Designing a minibinder against a Lactobacillus transposase

How can a small protein cover a greasy patch while also satisfying the charged side chains around it? That is the problem posed by this mostly helical site on a Lactobacillus transposase, where methionine, leucine and alanine lie among arginines and acidic residues.

The target, possibly one domain of the full protein: LSLSAERDNVINYMEKLAMQANARSLNIYESIPGIAKTTAVRLVAELGDLRRFDTSAQIDAFVGIDPGRYQSGEKDSHLGITKHGNHLARKILYRAITQMETVKATQPCHITDYYDKKKRSSNSRGYKKIAIASVHKLIRTMFALIKHDQLYDYNVATHNQRL

The 76-residue starting binder: LEPLKRLAEGMKKYAGDKEVDRALRMALMNISMNILTGGEKLSPEEIELYKKFYEYFKDKDKELANLIAKVIEASQ

Predicted structure:
């Protein structure tokens, strides 16, 4: 019992250090509609610090949500090893889209505006593609906010989309 | 120094423990990026701890190992 508690204390300490070292990312993620503190913590845990990436496409690749287009060329043709990526991060991001939908009446978001618009013009067969596209939009949003050290602002996000 | 020593102690005590490895990876990723973006340099003692972190992850997590190596390089 005490050994299990000691192990858990070590894990908790390590997690605490991670979140302290990247506390700003937690605040930024939490500012996005539908992303609660627990989700923000999990995103930091699985994605690390997005500032290490040069482009949001690199994050897409890291997570493993590139379009289903298979790479041509010399990439290992035996992709029996899945396109690697972080399957936990994918799961968290898809769940975040669902959470944004549940709060959209009081917390508007350009991502749910897009999601709802596309669903109105699509049947259930297209929902997977819409979900994937919405996750791409979330990743770009997270990356842009982190790079510019800004909290989410619906008016900024929707005005930027006009251009 | 003290946080890194505690990480290394946990790493050694619970080597191979998947949940500890996950938490350790989480801590080292975020701390290392904070060091690189903040321009801080590791002390000689911290560099030795970072070398132990590198050896631990070099065959487990290539991206993290590379990041750890960058921190070491920036401090020497």
């Amino acid at each position: 019992l005490s050994l299990s508690a000691e192990r858990d204390n070590v894990i908790n300490y390590m997690e605490k250090l991670a979140m302290q070292a990247n506390a700003r990312s937690l605040n930024i993620y939490e500012s996005i509609p539908g992303i609660a503190k627990t989700t923000a913590v999990r995103l930091v845990a699985e994605l690390g610090d997005l500032r290490r990436f040069d482009t949001s496409a690199q994050i897409d690749a890291f997570v493993g949500i590139d379009p289903g287009r298979y790479q041509s060329g010399e990439k290992d043709s035996h992709l029996g090893i899945t396109k690697h990526g972080n399957h936990l991060a994918r799961k968290i991001l898809y769940r975040a889209i669902t959470q944004m939908e549940t709060v959209k009446a009081t917390q508007p978001c350009h991502i749910t505006d897009y999601y709802d618009k596309k669903k109105r013009s699509s049947n259930s067969r297209g929902y997977k593609k819409i979900a994937i596209a919405s996750v791409h939009k979330l990743i770009r949003t997270m990356f842009a906010l982190i790079k510019h050290d800004q909290l989410y602002d619906y008016n900024v996000a929707t005005h930027n989309q006009r251009l | 120094l003290e946080p890194l020593k505690r990480l290394a102690e946990g790493m050694k005590k619970y080597a191979g423990d998947k949940e500890v490895d996950r938490a350790l990876r989480m801590a080292l990723m975020n701390i290392s990026m904070n060091i690189l973006t903040g321009g801080e340099k590791l002390s000689p003692e911290e560099i030795e701890l970072y070398k132990k972190f590198y050896e631990y992850f070099k065959d487990k997590d290539k991206e993290l190992a590379n990041l750890i190596a960058k921190v070491i390089e920036a401090s020497q």

Binder helices 1 and 2 cover the target's I11, M14, L17 and A18, with salt bridges to E6, R7, E46 and R52 around them. Every structure and binding effect here is computed by a predictive model, not measured. Each variant makes one change to the baseline, meaning the best design so far.

1. Problem: E63, in binder helix 4, forms a salt bridge with target R52. What does E63Y do? Solution: It is predicted to be very harmful. The binder has no reliable placement, possibly because a neutral ring cannot replace the charge pairing.

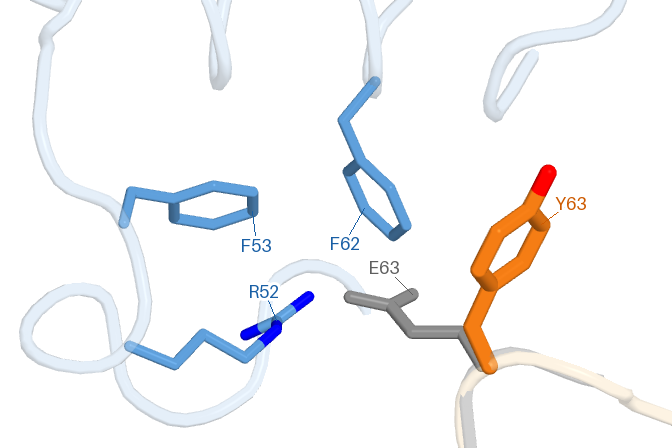
E63Y overlaid on the baseline pose, with the old side chain gray, the new one orange, and target R52, F53 and F62 blue. Each close-up shows one of several predicted models, with close polar atoms joined by dashes; a bond that most other predictions lack is treated as absent in the text.

2. Problem: M33, in binder helix 2, rests against target D49, R51 and R52. Does M33Q suit these charged neighbours? Solution: The variant scores far below the baseline, and its docking is uncertain. Even charged residues have carbon stems, which methionine probably covers better than an amide does.

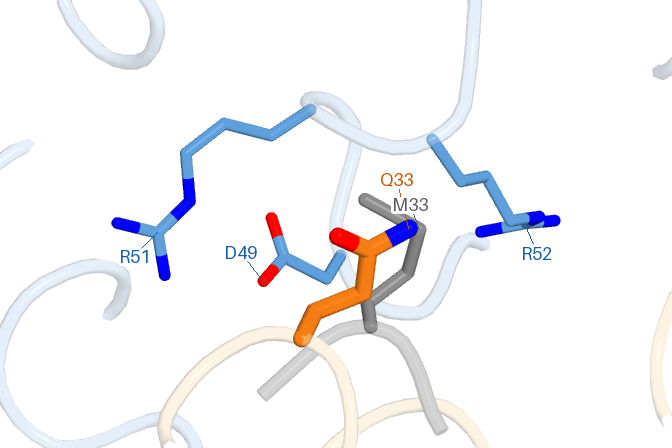
M33Q beside target D49, R51 and R52.

3. Problem: What if E63G removes the binder side chain that pairs with target R52? Solution: This is expected to reduce affinity sharply. No dependable complex emerges. Glycine cannot make the salt bridge and may also loosen helix 4.

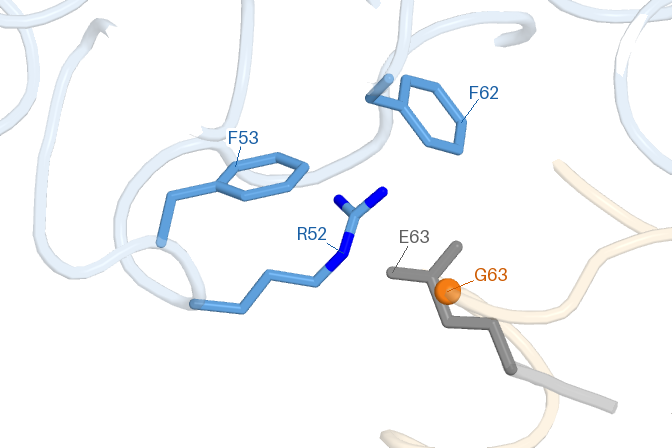
E63G with target R52, F53 and F62.

4. Problem: M11, in binder helix 1, only grazes target M14. How does the larger ring of M11W fare? Solution: The change is predicted to be strongly deleterious. With the binding geometry unresolved, one guess is that tryptophan crowds the binder's own helices.

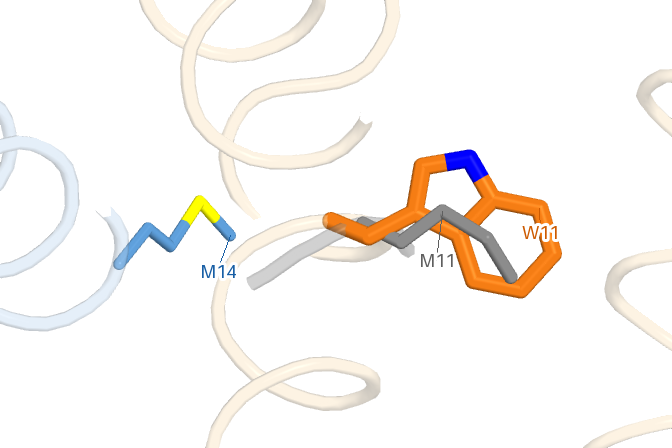
M11W overlaid on the baseline pose near target M14.

5. Problem: Y14, in binder helix 1, lies against target R7 and V10 and hydrogen bonds to the R7 backbone. What happens with Y14D? Solution: It scores far below the baseline, without a trustworthy bound arrangement. Aspartate could attract arginine, but likely cannot replace the ring's reach and surface.

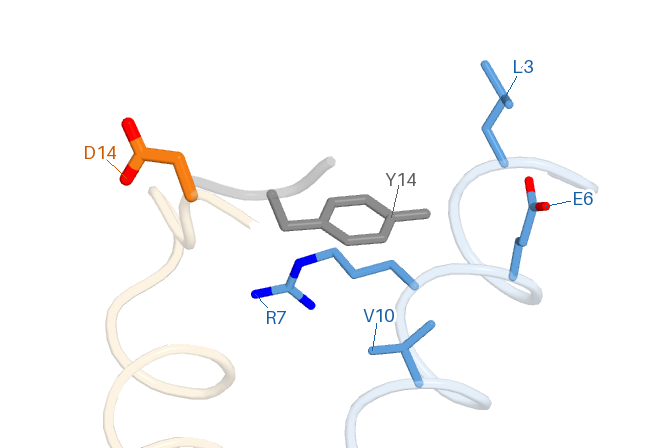
Y14D overlaid on the baseline pose among target L3, E6, R7 and V10.

6. Problem: P3, early in binder helix 1, touches target L17. What follows from P3L? Solution: A large loss of affinity is predicted, and the binder's position becomes unclear. Proline's compact, rigid ring may set up the start of the helix in a way leucine cannot.

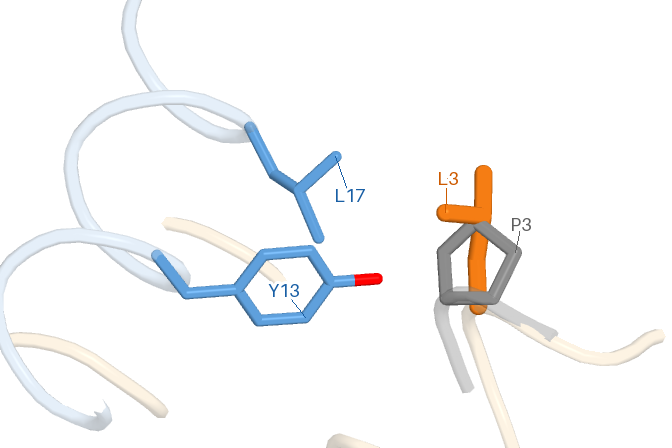
P3L near target Y13 and L17.

7. Problem: E63F offers target R52 a plain aromatic ring in place of its salt bridge partner. How does it compare? Solution: It scores below the baseline. F63 leans on R52, while binder M33 loses contact with that arginine. Packing appears a poor substitute for charge, though the contacts do not explain why tyrosine costs more.

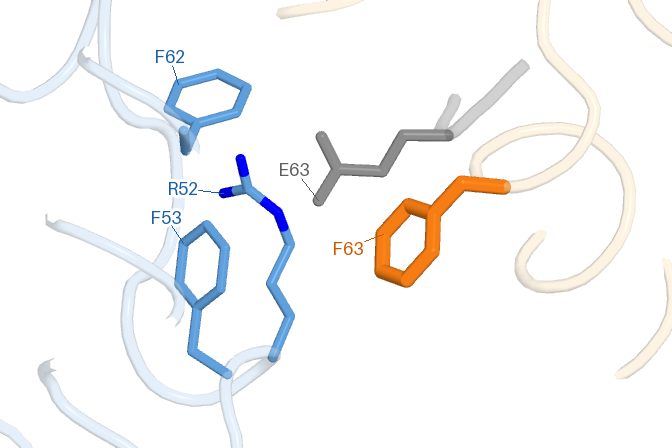
E63F alongside target R52, F53 and F62.

8. Problem: R25, in binder helix 2, has no consistent contact with the target. Does R25N matter? Solution: It is predicted to be beneficial and joins the baseline. N25 has no lasting partner either, but binder T37 gains a hydrogen bond to target R51, while binder Y14 loses its bond to the R7 backbone. The effect seems indirect, perhaps through altered charge or helix seating.

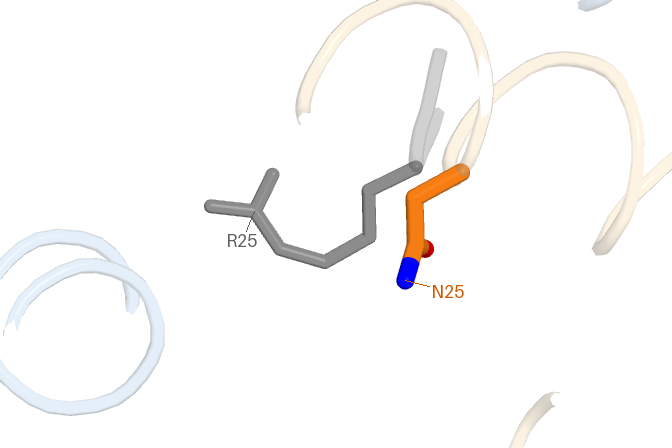
R25N, with no target residue close enough to draw.

9. Problem: N30, in binder helix 2, touches target A18 and N22 and hydrogen bonds to the latter. What does N30M bring? Solution: The change is expected to reduce affinity. M30 additionally reaches target G48 and D49, and several other contacts shift, but the bond to N22 is gone. Extra surface apparently does not repay the loss of that polar fit.

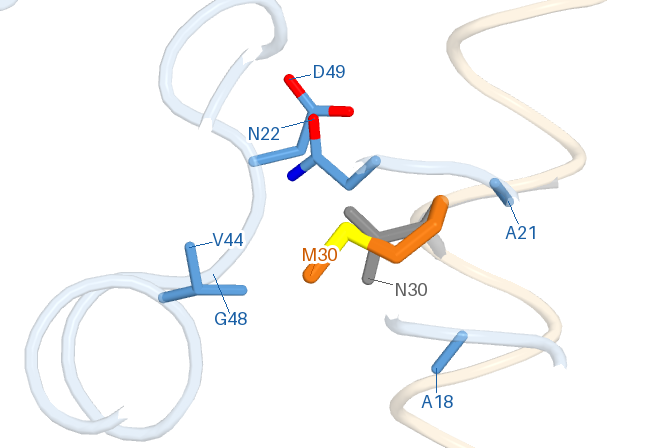
N30M among target A18, N22, G48 and D49.

10. Problem: N30S shortens the same binder side chain facing target A18 and N22. What is the effect? Solution: It is predicted to be neutral, and the baseline keeps asparagine. Serine gives up packing but retains the hydrogen bond to N22, suggesting that this bond matters more than bulk.

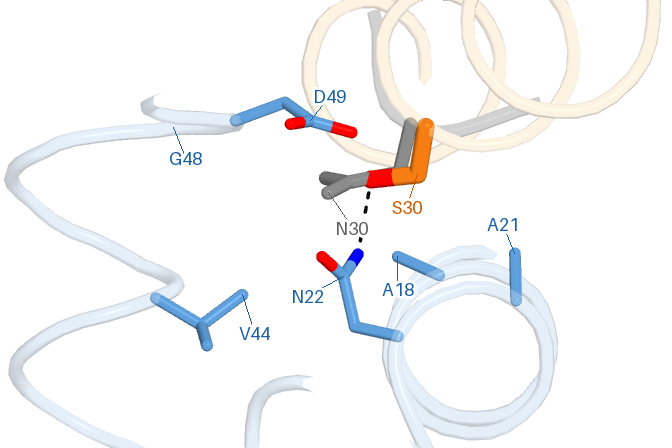
N30S near target A18, A21 and N22.

11. Problem: I31, in binder helix 2, now sits against target L17 and A21. How does the isomer swap I31L score? Solution: It falls below the baseline. Leucine touches the same residues, and binder Y14 regains its bond to the target backbone, so the contacts leave the decline unexplained.

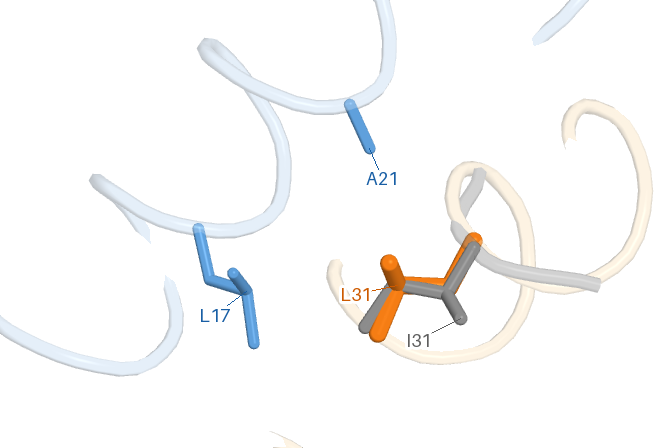
I31L beside target L17 and A21.

12. Problem: D17, in the loop between binder helices 1 and 2, makes a salt bridge with target R7. What does the extra carbon of D17E do? Solution: It is predicted to be very harmful, leaving no convincing docked structure. Since charge is conserved, aspartate's length or its influence on loop shape probably matters.

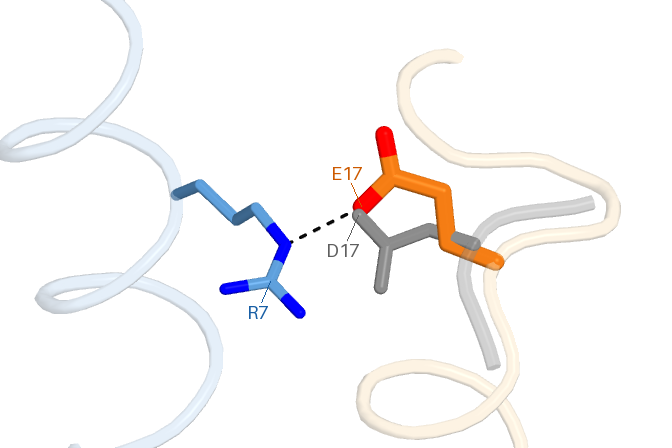
D17E with target R7.

13. Problem: K60, in binder helix 3, just brushes target L79. What comes of K60M? Solution: The variant scores far below the baseline. Methionine brushes L79 just as lightly, so the contacts offer no explanation, although losing the charge could play a part.

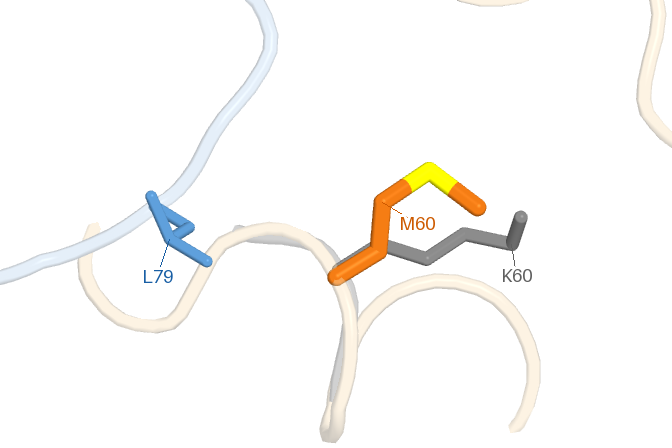
K60M near target L79.

14. Problem: And if K60R replaces that binder lysine at the fringe of target L79? Solution: This is predicted to be harmless, with no clear gain, so lysine stays. Arginine makes no persistent target contact, which suggests that positive charge counts for more here than touching L79.

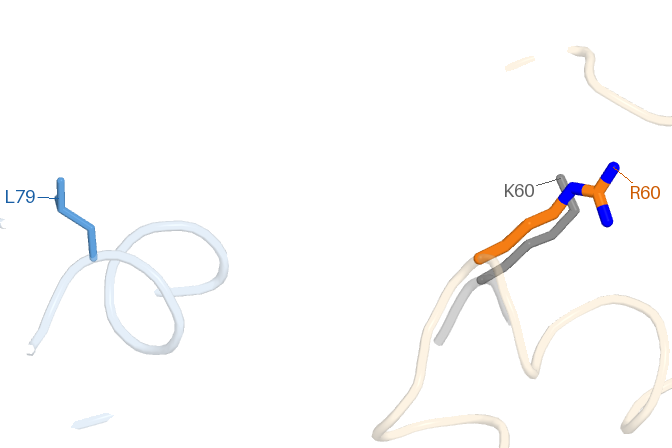
K60R near target L79.

15. Problem: M26, in binder helix 2, nestles against target E15, A18 and A45 in the baseline. How does M26L fare? Solution: It is expected to enhance affinity and is carried forward with R25N. Leucine keeps both alanine contacts and lets go of E15. Its shorter, less flexible side chain may fit this space more neatly.

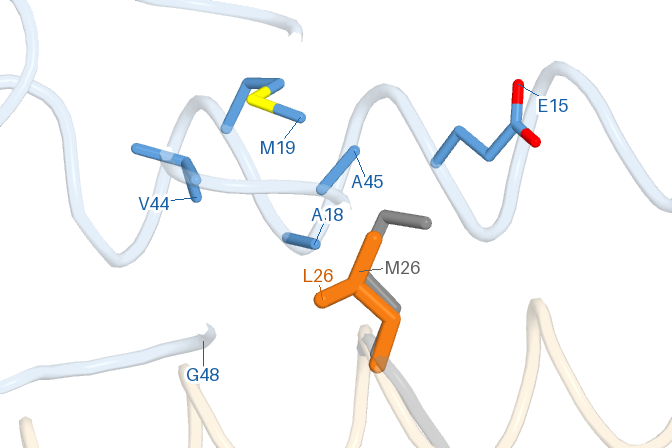
M26L among target E15, A18, M19 and A45.

16. Problem: Binder L26 now meets target A18 and A45. What happens with L26F? Solution: The prediction is strongly deleterious. Phenylalanine keeps those partners and adds target E15, M19 and V44, but its rigid ring may be too bulky for the helix to settle comfortably.

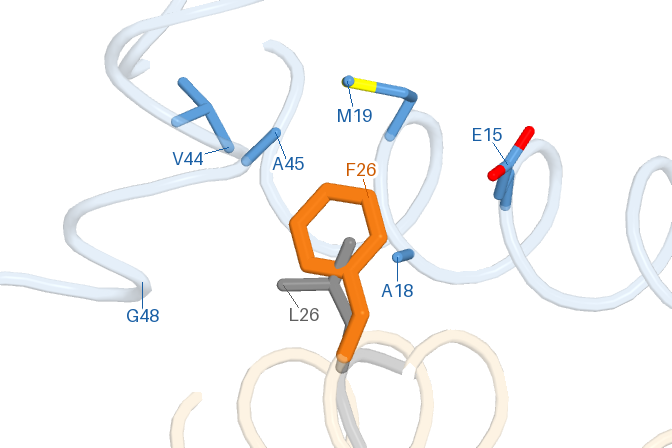
L26F among target E15, A18, M19, V44 and A45.

17. Problem: Binder N30 still touches target A18 and hydrogen bonds to N22. What does N30Y do? Solution: It scores far below the baseline. Tyrosine bonds to N22 and the backbones of target V44 and G48, but leaves A18, and binder A27 loses target M14. The large ring plausibly displaces helix 2, outweighing the new hydrogen bonds.

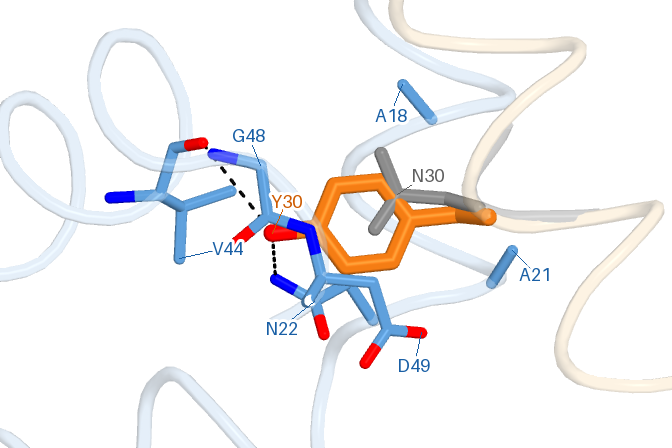
N30Y among target A18, N22, V44, G48 and D49.

The best design combines R25N and M26L, scores far above the start, and has a confidently predicted interface: LEPLKRLAEGMKKYAGDKEVDRALNLALMNISMNILTGGEKLSPEEIELYKKFYEYFKDKDKELANLIAKVIEASQ

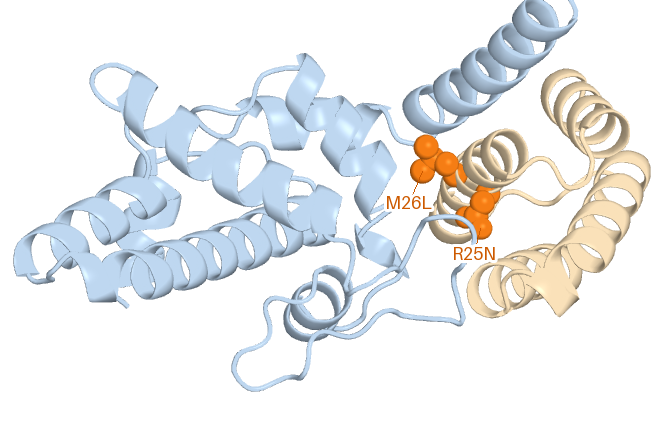
The final complex, with the target pale blue, the binder pale orange, and the R25N and M26L side chains as orange spheres.

What does this target want from a binder? The predictions favor a closely fitted hydrophobic centre, with binder L7, V20, A23, L24 and A27 around target M14, P3 against L17, and isoleucine at 31. Against target A18 and A45, they prefer leucine at binder position 26. Position 30 does best with a small hydrogen bonding partner for target N22, either asparagine or serine.

Around the edge, they favor keeping binder Y14 and D17 on target R7, and binder M33 and E63 on target R52. Away from close contact, asparagine is preferred to arginine at 25, and a positive side chain to methionine at 60. The changes to avoid are large rings at 11, 26 and 30, loss of the acid at 63, and even the mild swaps D17E and I31L. At this site, touching more of the target does not by itself improve predicted binding.